Biochemist: The target is a tail fiber assembly protein: MAIYFKDGFYHDDFGGFVPKGAVEISEEKYVELLEGQAKGKQIIGDSTGNPVLVEPQPSPAHELKEGEWIISPSKLTALLNEQRAAVWEKIKQNGTIIYAVACM

The starting antibody Fv is: VH: QVQLQQPGAELVKPGTSMKLSCKASGYLFAYSYMHWVKQRPGQGLEWIGMILPQNRYTKYNENFKSKATLTVDKSSSTAYMQFSSLTSEDSAVYYCVRHGIIGLLGDDYGYYWGQGTTLTVSS VL: DIVLTQSPASLAVSLGQRATISCRASESVNYKGNSYMHWYQQKPGQPPKLLIFRASNLASGIPVRFSGSGSRTDFTLTINPVEADDVATYYCHQSRQPPATFGSGTKLEIK

Folding the sequences together gives this model.
């Protein structure tokens, strides 16, 4: 029985249930990937569709490019706007204006 | 120890929808297929479909695509099959079946069956 | 769909004798060196219990008097010797190709 990867792990015990384009991996590789995930790493497909371990996403503002986490300016802006909106809701509930977060 | 807990019986009226549950324990729920099988006297065993809880990848028997929807709740290790518009032909025993990879991560091989839910659709 | 034809539909065997149950697939169930044919035992009021997987492999906890053989389209479950506890219905099951399908069953009785 072989193990396959395409945004998840499949086995060919039912030969017709493996998604088209899934990449075959060894049982040793499968165990390695699951052990890494259990230690907090993330499993992704590389450019050939083979699964690899990467460090977990450092923040919601990060996106993965070529195997490295980099800050996305648009996601950072969205994250900061969301945080500002949450602070504003707390200010409205308390009737007090607090600007410390917004000046960062 | 693999265990699959299903309600023993359900009685419902025709035309309703309902959801059967299958609570799993004793294995890595996300990494094993969950299958559903229908058994009627005289009709034998019919495969309904399967779901992979890890990413909710599904496959359906064409005969059941419009009748059943398979879902999971990973946080409670529970698989569900939801029926649309029940008829008397849906009266049967419904099994959930765990299908795992032999010997990996200490899991038992292969096709482990729940006790089944007897569904009666009665007017 | 792969159709599984089981024979016989019922079988009466004396205690201590050999029982043989046949399953024929309408298409080969072979894939990458394996035959994806499985055998189950079912007693009244119970779910099916896996006996044999991938044609000839004995499932965990199943007595060695159960055995499976065959490949491609022709498969056999053998019970030797038959014991009183073996009274049940037996099903073959193919998992090579969706939809997964089952044989119609063989009822085993003691003479």
């Amino acid at each position: 029985m072989a193990i396959y990867f395409k945004d998840g792990f499949y086995h060919d015990d039912f030969g017709g249930f493996v998604p088209k384009g899934a990449v075959e991996i060894s049982e040793e590789k499968y165990v390695e990937l699951l052990e890494g995930q259990a230690k907090g790493k993330q499993i992704i497909g590389d450019s050939t569709g083979n699964p690899v371990l990467v460090e977990p996403q450092p923040s919601p503002a990060h996106e993965l490019k070529e195997g490295e986490w980099i800050i996305s300016p648009s996601k950072l802006t969205a994250l900061l706007n969301e945080q500002r909106a949450a602070v504003w809701e707390k200010i409205k509930q308390n009737g007090t204006i607090i600007y410390a977060v917004a000046c960062m | 120890q693999v265990q699959l807990q299903q309600p023993g019986a359900e009685l419902v009226k025709p035309g309703t929808s309902m959801k059967l549950s299958c609570k799993a324990s004793g294995y890595l729920f996300a990494y094993s297929y969950m299958h559903w099988v229908k058994q009627r006297p005289g009709q034998g065993l019919e495969w309904i479909g399967m779901i992979l809880p890890q990413n909710r990848y599904t496959k359906y028997n064409e005969n059941f695509k419009s009748k059943a929807t398979l879902t999971v709740d990973k946080s409670s290790s529970t698989a569900y099959m939801q029926f649309s518009s029940l008829t008397s032909e849906d009266s049967a025993v419904y099994y959930c079946v765990r299908h795992g990879i032999i010997g990996l991560l200490g899991d038992d091989y292969g096709y482990y069956w729940g006790q089944g839910t007897t569904l009666t659709v009665s007017s | 769909d792969i159709v599984l034809t089981q024979s016989p539909a019922s079988l009466a065997v004396s205690l201590g004798q050999r029982a043989t149950i046949s399953c024929r697939a309408s298409e080969s169930v072979n894939y990458k060196g394996n035959s994806y044919m499985h055998w189950y035992q079912q007693k009244p009021g119970q779910p099916p219990k896996l006996l044999i997987f991938r044609a000839s492999n004995l499932a965990s906890g199943i007595p060695v008097r159960f055995s499976g053989s065959g490949s491609r389209t022709d498969f056999t479950l053998t019970i030797n010797p038959v014991e009183a506890d073996d009274v049940a219905t037996y099903y073959c099951h193919q998992s090579r190709q969706p939809p997964a399908t089952f044989g119609s069953g063989t009822k085993l009785e003691i003479k």

Where do they meet?

Structural biologist: Mostly along target residues Asp7 to Phe17, with aromatic Tyr10, Phe14 and Phe17 and acidic Asp12 and Asp13, and at a helical face bearing Tyr30 and Leu34. Binder residues are marked HC or LC, for heavy or light chain, and numbered sequentially along each; unmarked residues are the target's. All structures and outcomes here are computed predictions, with nothing measured experimentally.

Biochemist: What happens with HC I101T and LC Y36G?

Structural biologist: The pair is predicted to be neutral, so the starting design remains the incumbent. HC Thr101 gives up isoleucine's contacts with Ile3 and Tyr30 but hydrogen-bonds to the His11 backbone. Removing the LC Tyr36 ring loses packing against Asp12 and Asp13, while LC Tyr31 picks up Asp13 and Phe14, perhaps compensating.

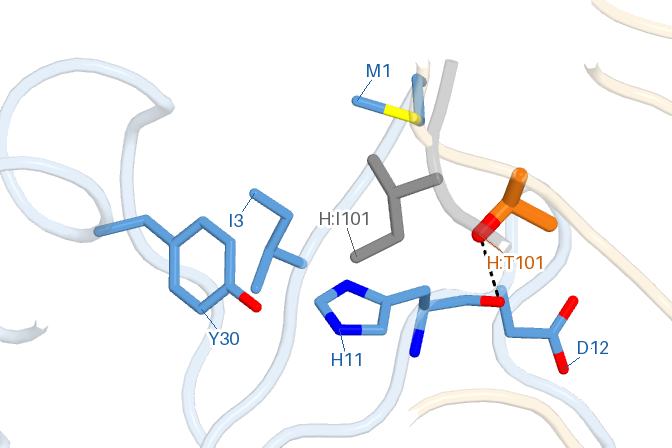
HC I101T, with the old side chain gray, the new one orange, and target Met1, Ile3, His11, Asp12 and Tyr30 blue. Only one of the repeated predictions is pictured each time, with dashes for its possible hydrogen bonds; a bond that most other predictions lack is treated as absent in the text.

Biochemist: And HC Y57A with LC K32R?

Structural biologist: This variant is predicted to improve binding and becomes the incumbent. LC Arg32 keeps lysine's hydrogen bond to Tyr4 and salt bridge to Glu24, and its broader charged group also reaches Asp12. HC Ala57 still touches Tyr10 but exchanges Pro19 for Phe17. Either replacement could account for the gain.

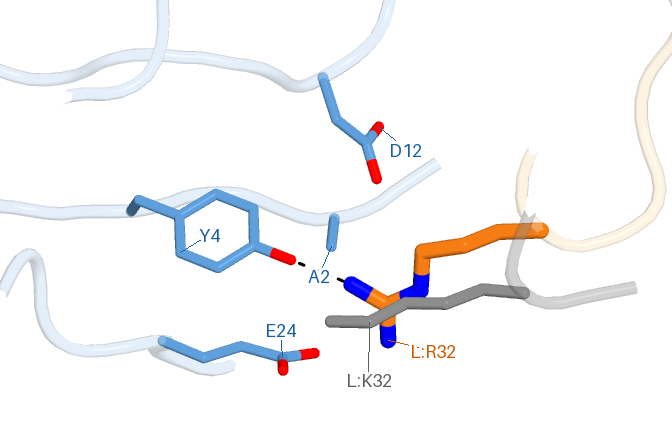
LC K32R with target Tyr4, Asp12 and Glu24.

Biochemist: What about HC L104H with LC Y36D?

Structural biologist: They are predicted to impair binding. HC Leu104 lies against Glu27, Tyr30 and Val31, whereas histidine finds no lasting contact. LC Asp36 loses tyrosine's hydrogen bond to the Asp12 backbone and puts a negative charge beside Asp13. Since glycine is tolerated there in the earlier pair, repulsion may matter more than the missing ring.

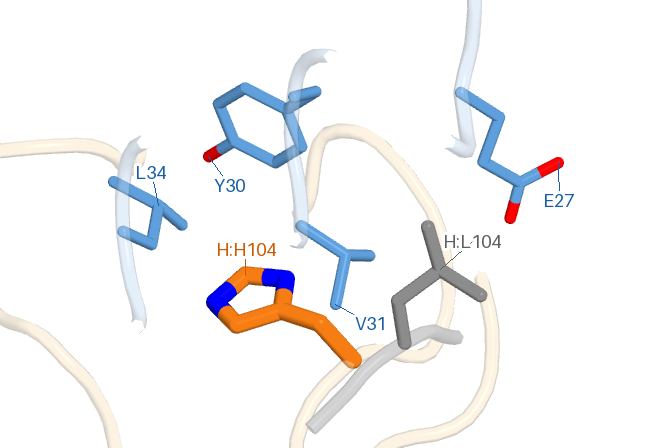
HC L104H with target Glu27, Tyr30, Val31 and Leu34.

Biochemist: How do HC L52K and HC I102P fare?

Structural biologist: They are predicted to be strongly deleterious, and no reliable complex emerges. HC Leu52 normally rests against Tyr10 and Phe17, where a charge may be costly to bury. HC Ile102 only grazes Met1, but proline could distort its loop.

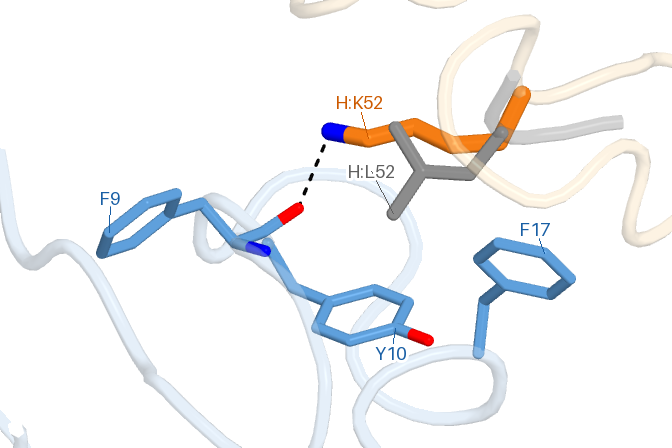
HC L52K with target Phe9, Tyr10 and Phe17.

Biochemist: And HC T58I with LC S95T?

Structural biologist: That combination is predicted to be beneficial, and both replacements join the incumbent. Like serine, LC Thr95 touches Phe14 and shares a backbone hydrogen bond with Gly15. HC position 58 only brushes Phe17 before and after. These unchanged contacts don't explain the gain.

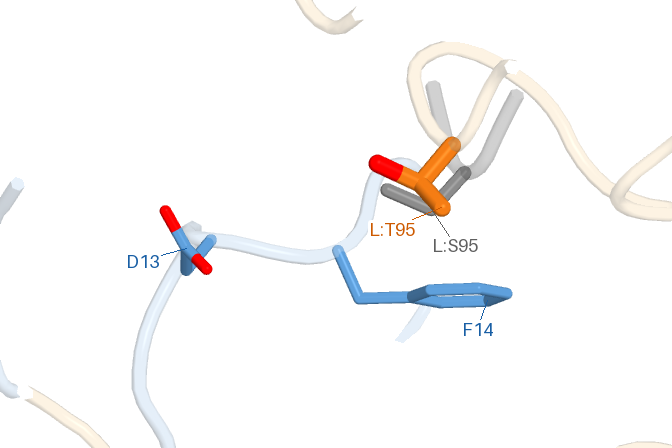
LC S95T with target Asp13 and Phe14.

Biochemist: What do HC I102L and HC D107L do?

Structural biologist: They are predicted to impair binding severely. HC Leu102 reaches Leu34, and HC Leu107 meets Glu27 and Tyr30, where aspartate has no stable partner. However, HC Ile101 loses Met1, HC Leu104 loses Glu27, and LC Arg32 loses its Asp12 salt bridge. The new helix contacts may come at the expense of more useful ones.

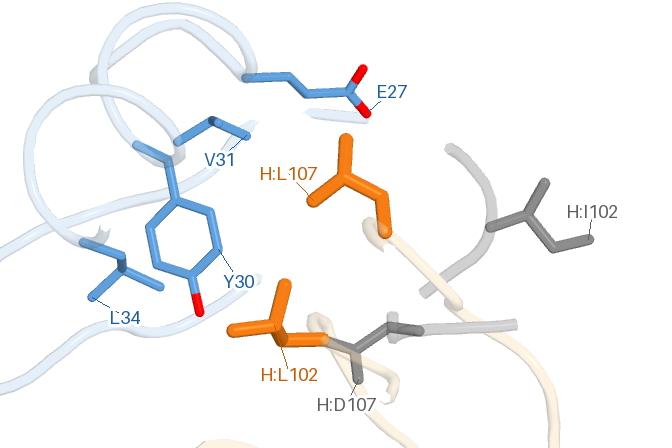
HC D107L and HC I102L with target Glu27, Tyr30, Val31 and Leu34.

Biochemist: Suppose HC D107L comes with LC A59E?

Structural biologist: This too is predicted to be strongly deleterious. HC Leu107 again meets Glu27 and Tyr30, while HC Ile101 and HC Leu104 lose the same partners, suggesting that the leucine rearranges this loop. LC position 59 makes no persistent target contact as either residue.

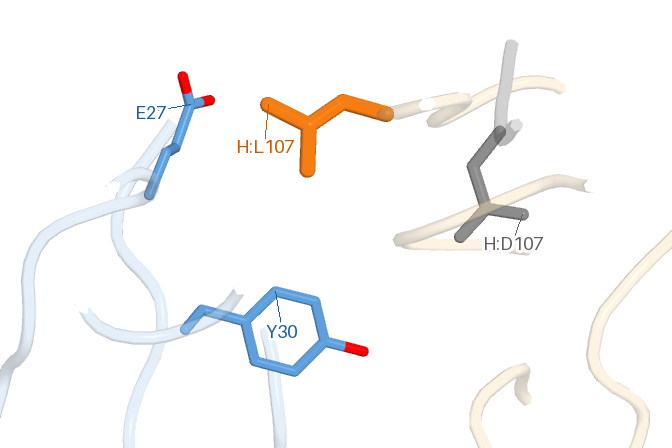
HC D107L with target Glu27 and Tyr30, the old binder overlaid on the new pose.

Biochemist: And HC I102L with LC A59E?

Structural biologist: Binding is predicted to be greatly impaired. HC Leu102 skims Met1 as isoleucine does, and LC Glu59 has no lasting partner. The backbone bond from LC Thr95 to Gly15 disappears, which hardly explains so large a drop. No single replacement is common to all three of these pairings, so none takes the whole blame.

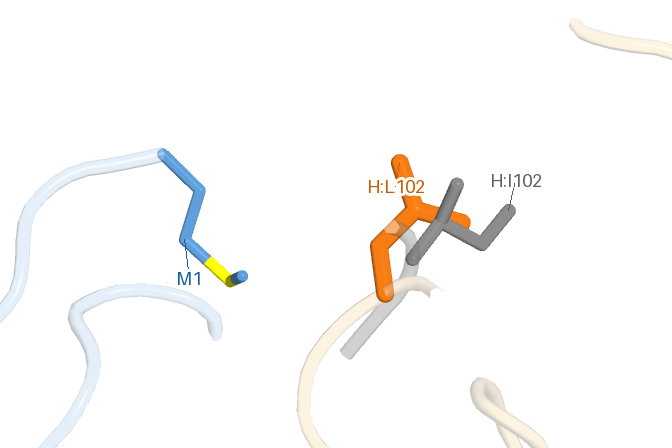
HC I102L with target Met1.

Biochemist: What about HC L52R with LC P98F?

Structural biologist: The variant is predicted to be highly deleterious, with no dependable binding geometry. Like lysine, arginine at HC position 52 may suit Tyr10 and Phe17 poorly. Replacing LC Pro98, which sits against Gly16, with a bulky ring could also crowd that loop.

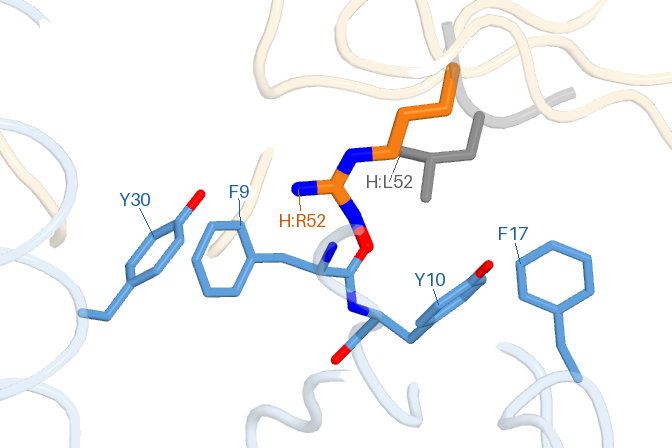
HC L52R with target Phe9, Tyr10, Phe17 and Tyr30.

Biochemist: How about HC Y31V and HC Y33N?

Structural biologist: Together they are predicted to impair binding sharply, leaving the complex uncertain. In the incumbent, HC Tyr31 contacts Phe9 and Leu34 and hydrogen-bonds to Gln37. HC Tyr33 touches Tyr10, His11, Phe14 and Phe17 and bonds to the His11 backbone. Smaller side chains probably cannot span those partners.

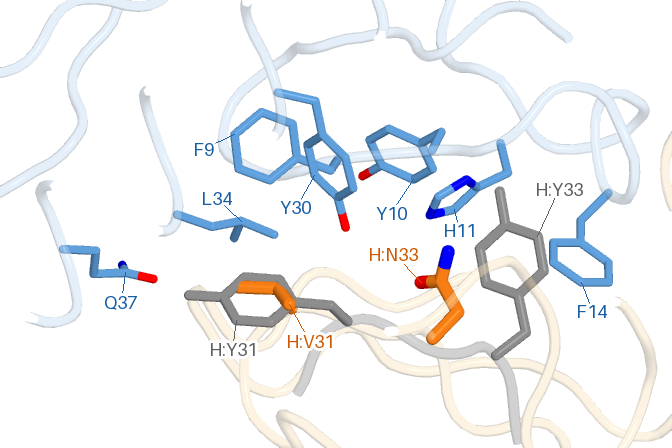
HC Y31V and HC Y33N with target Phe9, Tyr10, His11, Phe14, Leu34 and Gln37.

Biochemist: What if HC A57Y restores that tyrosine, alongside HC L104V?

Structural biologist: The effect is predicted to be strongly deleterious. HC Val104 keeps leucine's partners, Glu27 and Tyr30. HC Tyr57 returns from Phe17 to Pro19, and HC Leu52 and HC Lys59 also lose Phe17. A small residue at HC position 57 may let that ring settle in, though the shorter valine could contribute to the loss.

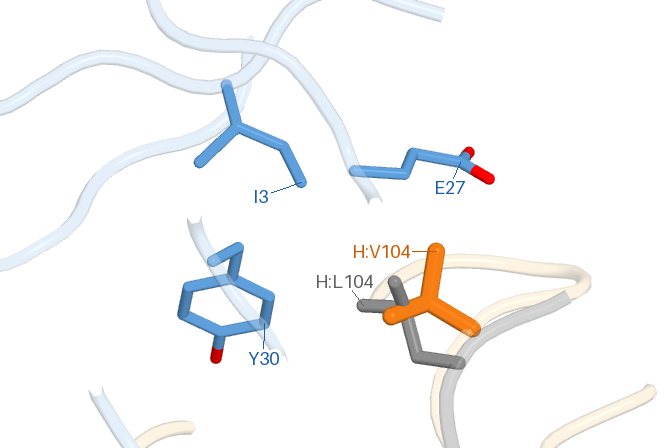
HC L104V with target Ile3, Glu27 and Tyr30.

Biochemist: And HC I102V with LC P98K?

Structural biologist: They are predicted to impair binding greatly. The binder shifts, with HC Val102 now against Glu27 and Tyr30 and LC Lys98 lacking proline's Gly16 contact. HC Tyr33 loses Tyr10, HC Gln54 loses Gly8, and HC Asn55 loses its bond to the Asp7 backbone. Proline's rigidity may help hold the original orientation.

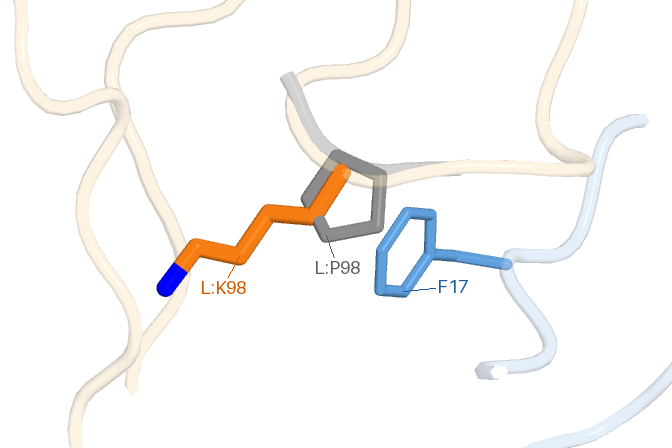
LC P98K with target Phe17, the old binder overlaid on the new pose.

Biochemist: What comes of HC Q54E with HC I101T?

Structural biologist: It is predicted to be severely deleterious, and the binder cannot be placed reliably. HC Gln54 normally touches Gly8 and hydrogen-bonds to the Phe9 backbone. Glutamate lacks its amide donor and adds charge near Asp7. Because HC I101T appears in an earlier neutral pair, suspicion leans toward the glutamate, without proof.

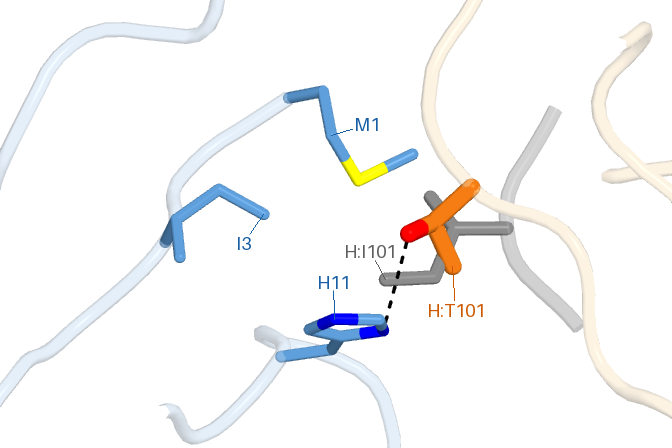
HC I101T with target Met1, Ile3 and His11.

Biochemist: And HC H99Y with HC I101G?

Structural biologist: These are predicted to impair binding drastically, with no trustworthy arrangement. HC His99 fits among His11, Asp13 and Phe14 and hydrogen-bonds to Asp13, so tyrosine may be too large. Glycine removes the HC Ile101 side chain that meets Met1 and His11, and may loosen the loop.

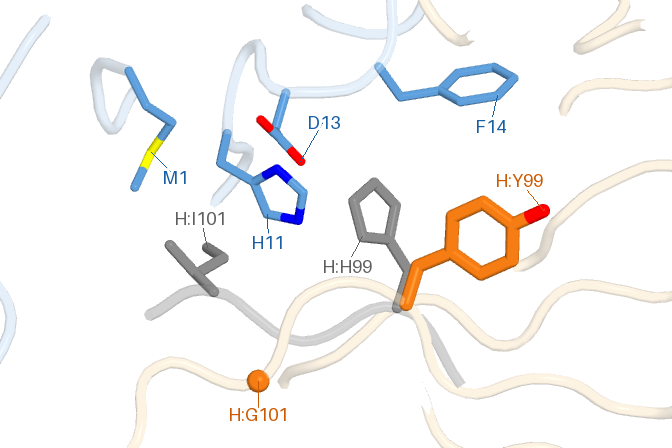
HC H99Y and HC I101G with target Met1, His11, Asp13 and Phe14, the variant overlaid on the earlier design's pose.

Biochemist: How does HC Y33D with LC T95R do?

Structural biologist: The pair is predicted to be highly deleterious. The binder moves, and HC Asp33 retains only Tyr10 of tyrosine's partners. LC Arg95 meets Phe17 instead of Phe14 and Gly15, while HC Trp47 and HC Leu52 lose their aromatic contacts. Charged residues seem ill suited to this cluster of rings.

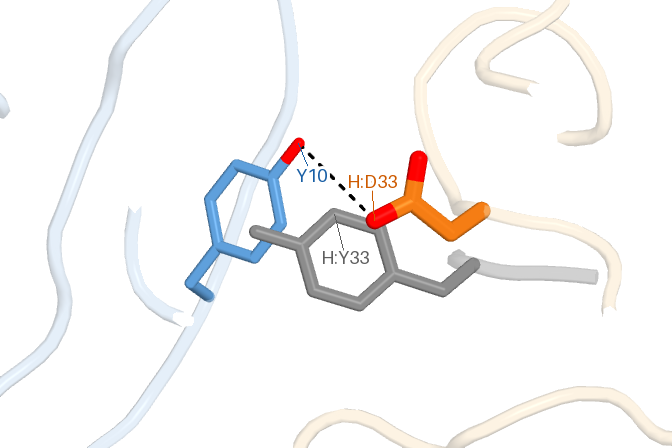
HC Y33D with target Tyr10, the old binder overlaid on the new pose.

Biochemist: And HC Y31A with HC Q54D?

Structural biologist: Binding is predicted to be severely impaired, and no convincing complex forms. Alanine probably cannot reach Phe9, Leu34 and Gln37 as HC Tyr31 does. Aspartate, shorter than glutamine and negative, is unlikely to preserve the bond from HC Gln54 to the Phe9 backbone.

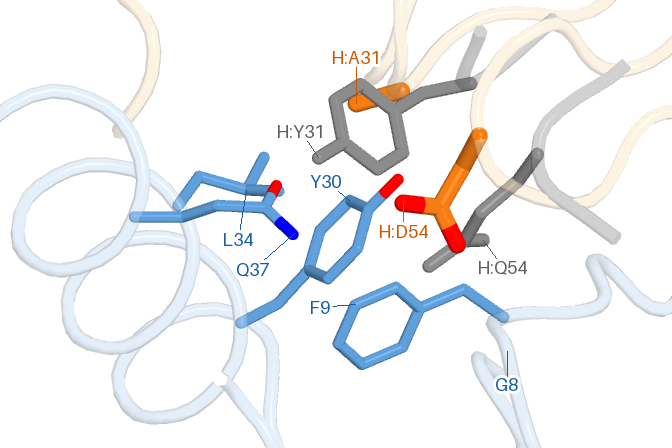
HC Y31A and HC Q54D with target Gly8, Phe9, Tyr30, Leu34 and Gln37.

Biochemist: Which design comes out best overall?

Structural biologist: The one carrying HC Y57A, HC T58I, LC K32R and LC S95T. Together they are predicted to improve binding greatly over the start, with moderate confidence in the modelled interface. Its sequence is: VH: QVQLQQPGAELVKPGTSMKLSCKASGYLFAYSYMHWVKQRPGQGLEWIGMILPQNRAIKYNENFKSKATLTVDKSSSTAYMQFSSLTSEDSAVYYCVRHGIIGLLGDDYGYYWGQGTTLTVSS VL: DIVLTQSPASLAVSLGQRATISCRASESVNYRGNSYMHWYQQKPGQPPKLLIFRASNLASGIPVRFSGSGSRTDFTLTINPVEADDVATYYCHQTRQPPATFGSGTKLEIK

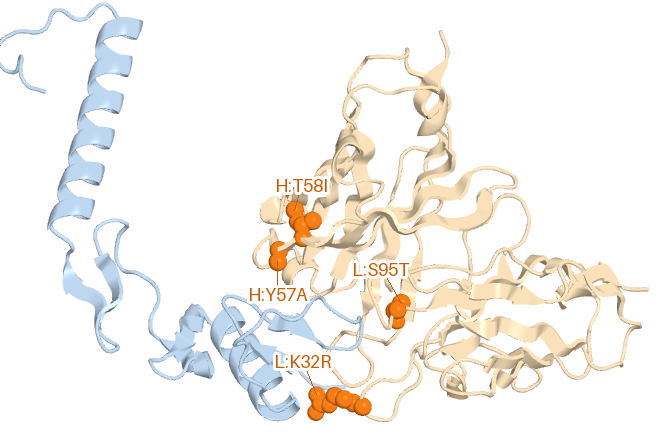
The final complex, target pale blue and binder pale orange, with side chains that differ from the start as orange spheres.

Biochemist: So what does this target want from a binder?

Structural biologist: Replacements come in pairs, so individual preferences are inferences. The predictions favor aromatic and nonpolar cover for Tyr10, Phe14 and Phe17, from HC Tyr33, HC Trp47, HC Met50 and HC Leu52, with a small residue at HC position 57. They favor compact LC Thr95 and LC Pro98 along Phe14 to Gly16, and HC Tyr31 and HC Leu104 against the helix. Polar contacts come from the neutral amides HC Gln54 and HC Asn55 at the target backbone, and from HC His99, LC Arg32 and LC Arg54 at Asp12 and Asp13.

They disfavor charges against the aromatic cluster, acids near Asp7 or Asp13, shrinking HC Tyr31 or HC Tyr33, and extra hydrophobic contact with the helix that costs existing interactions.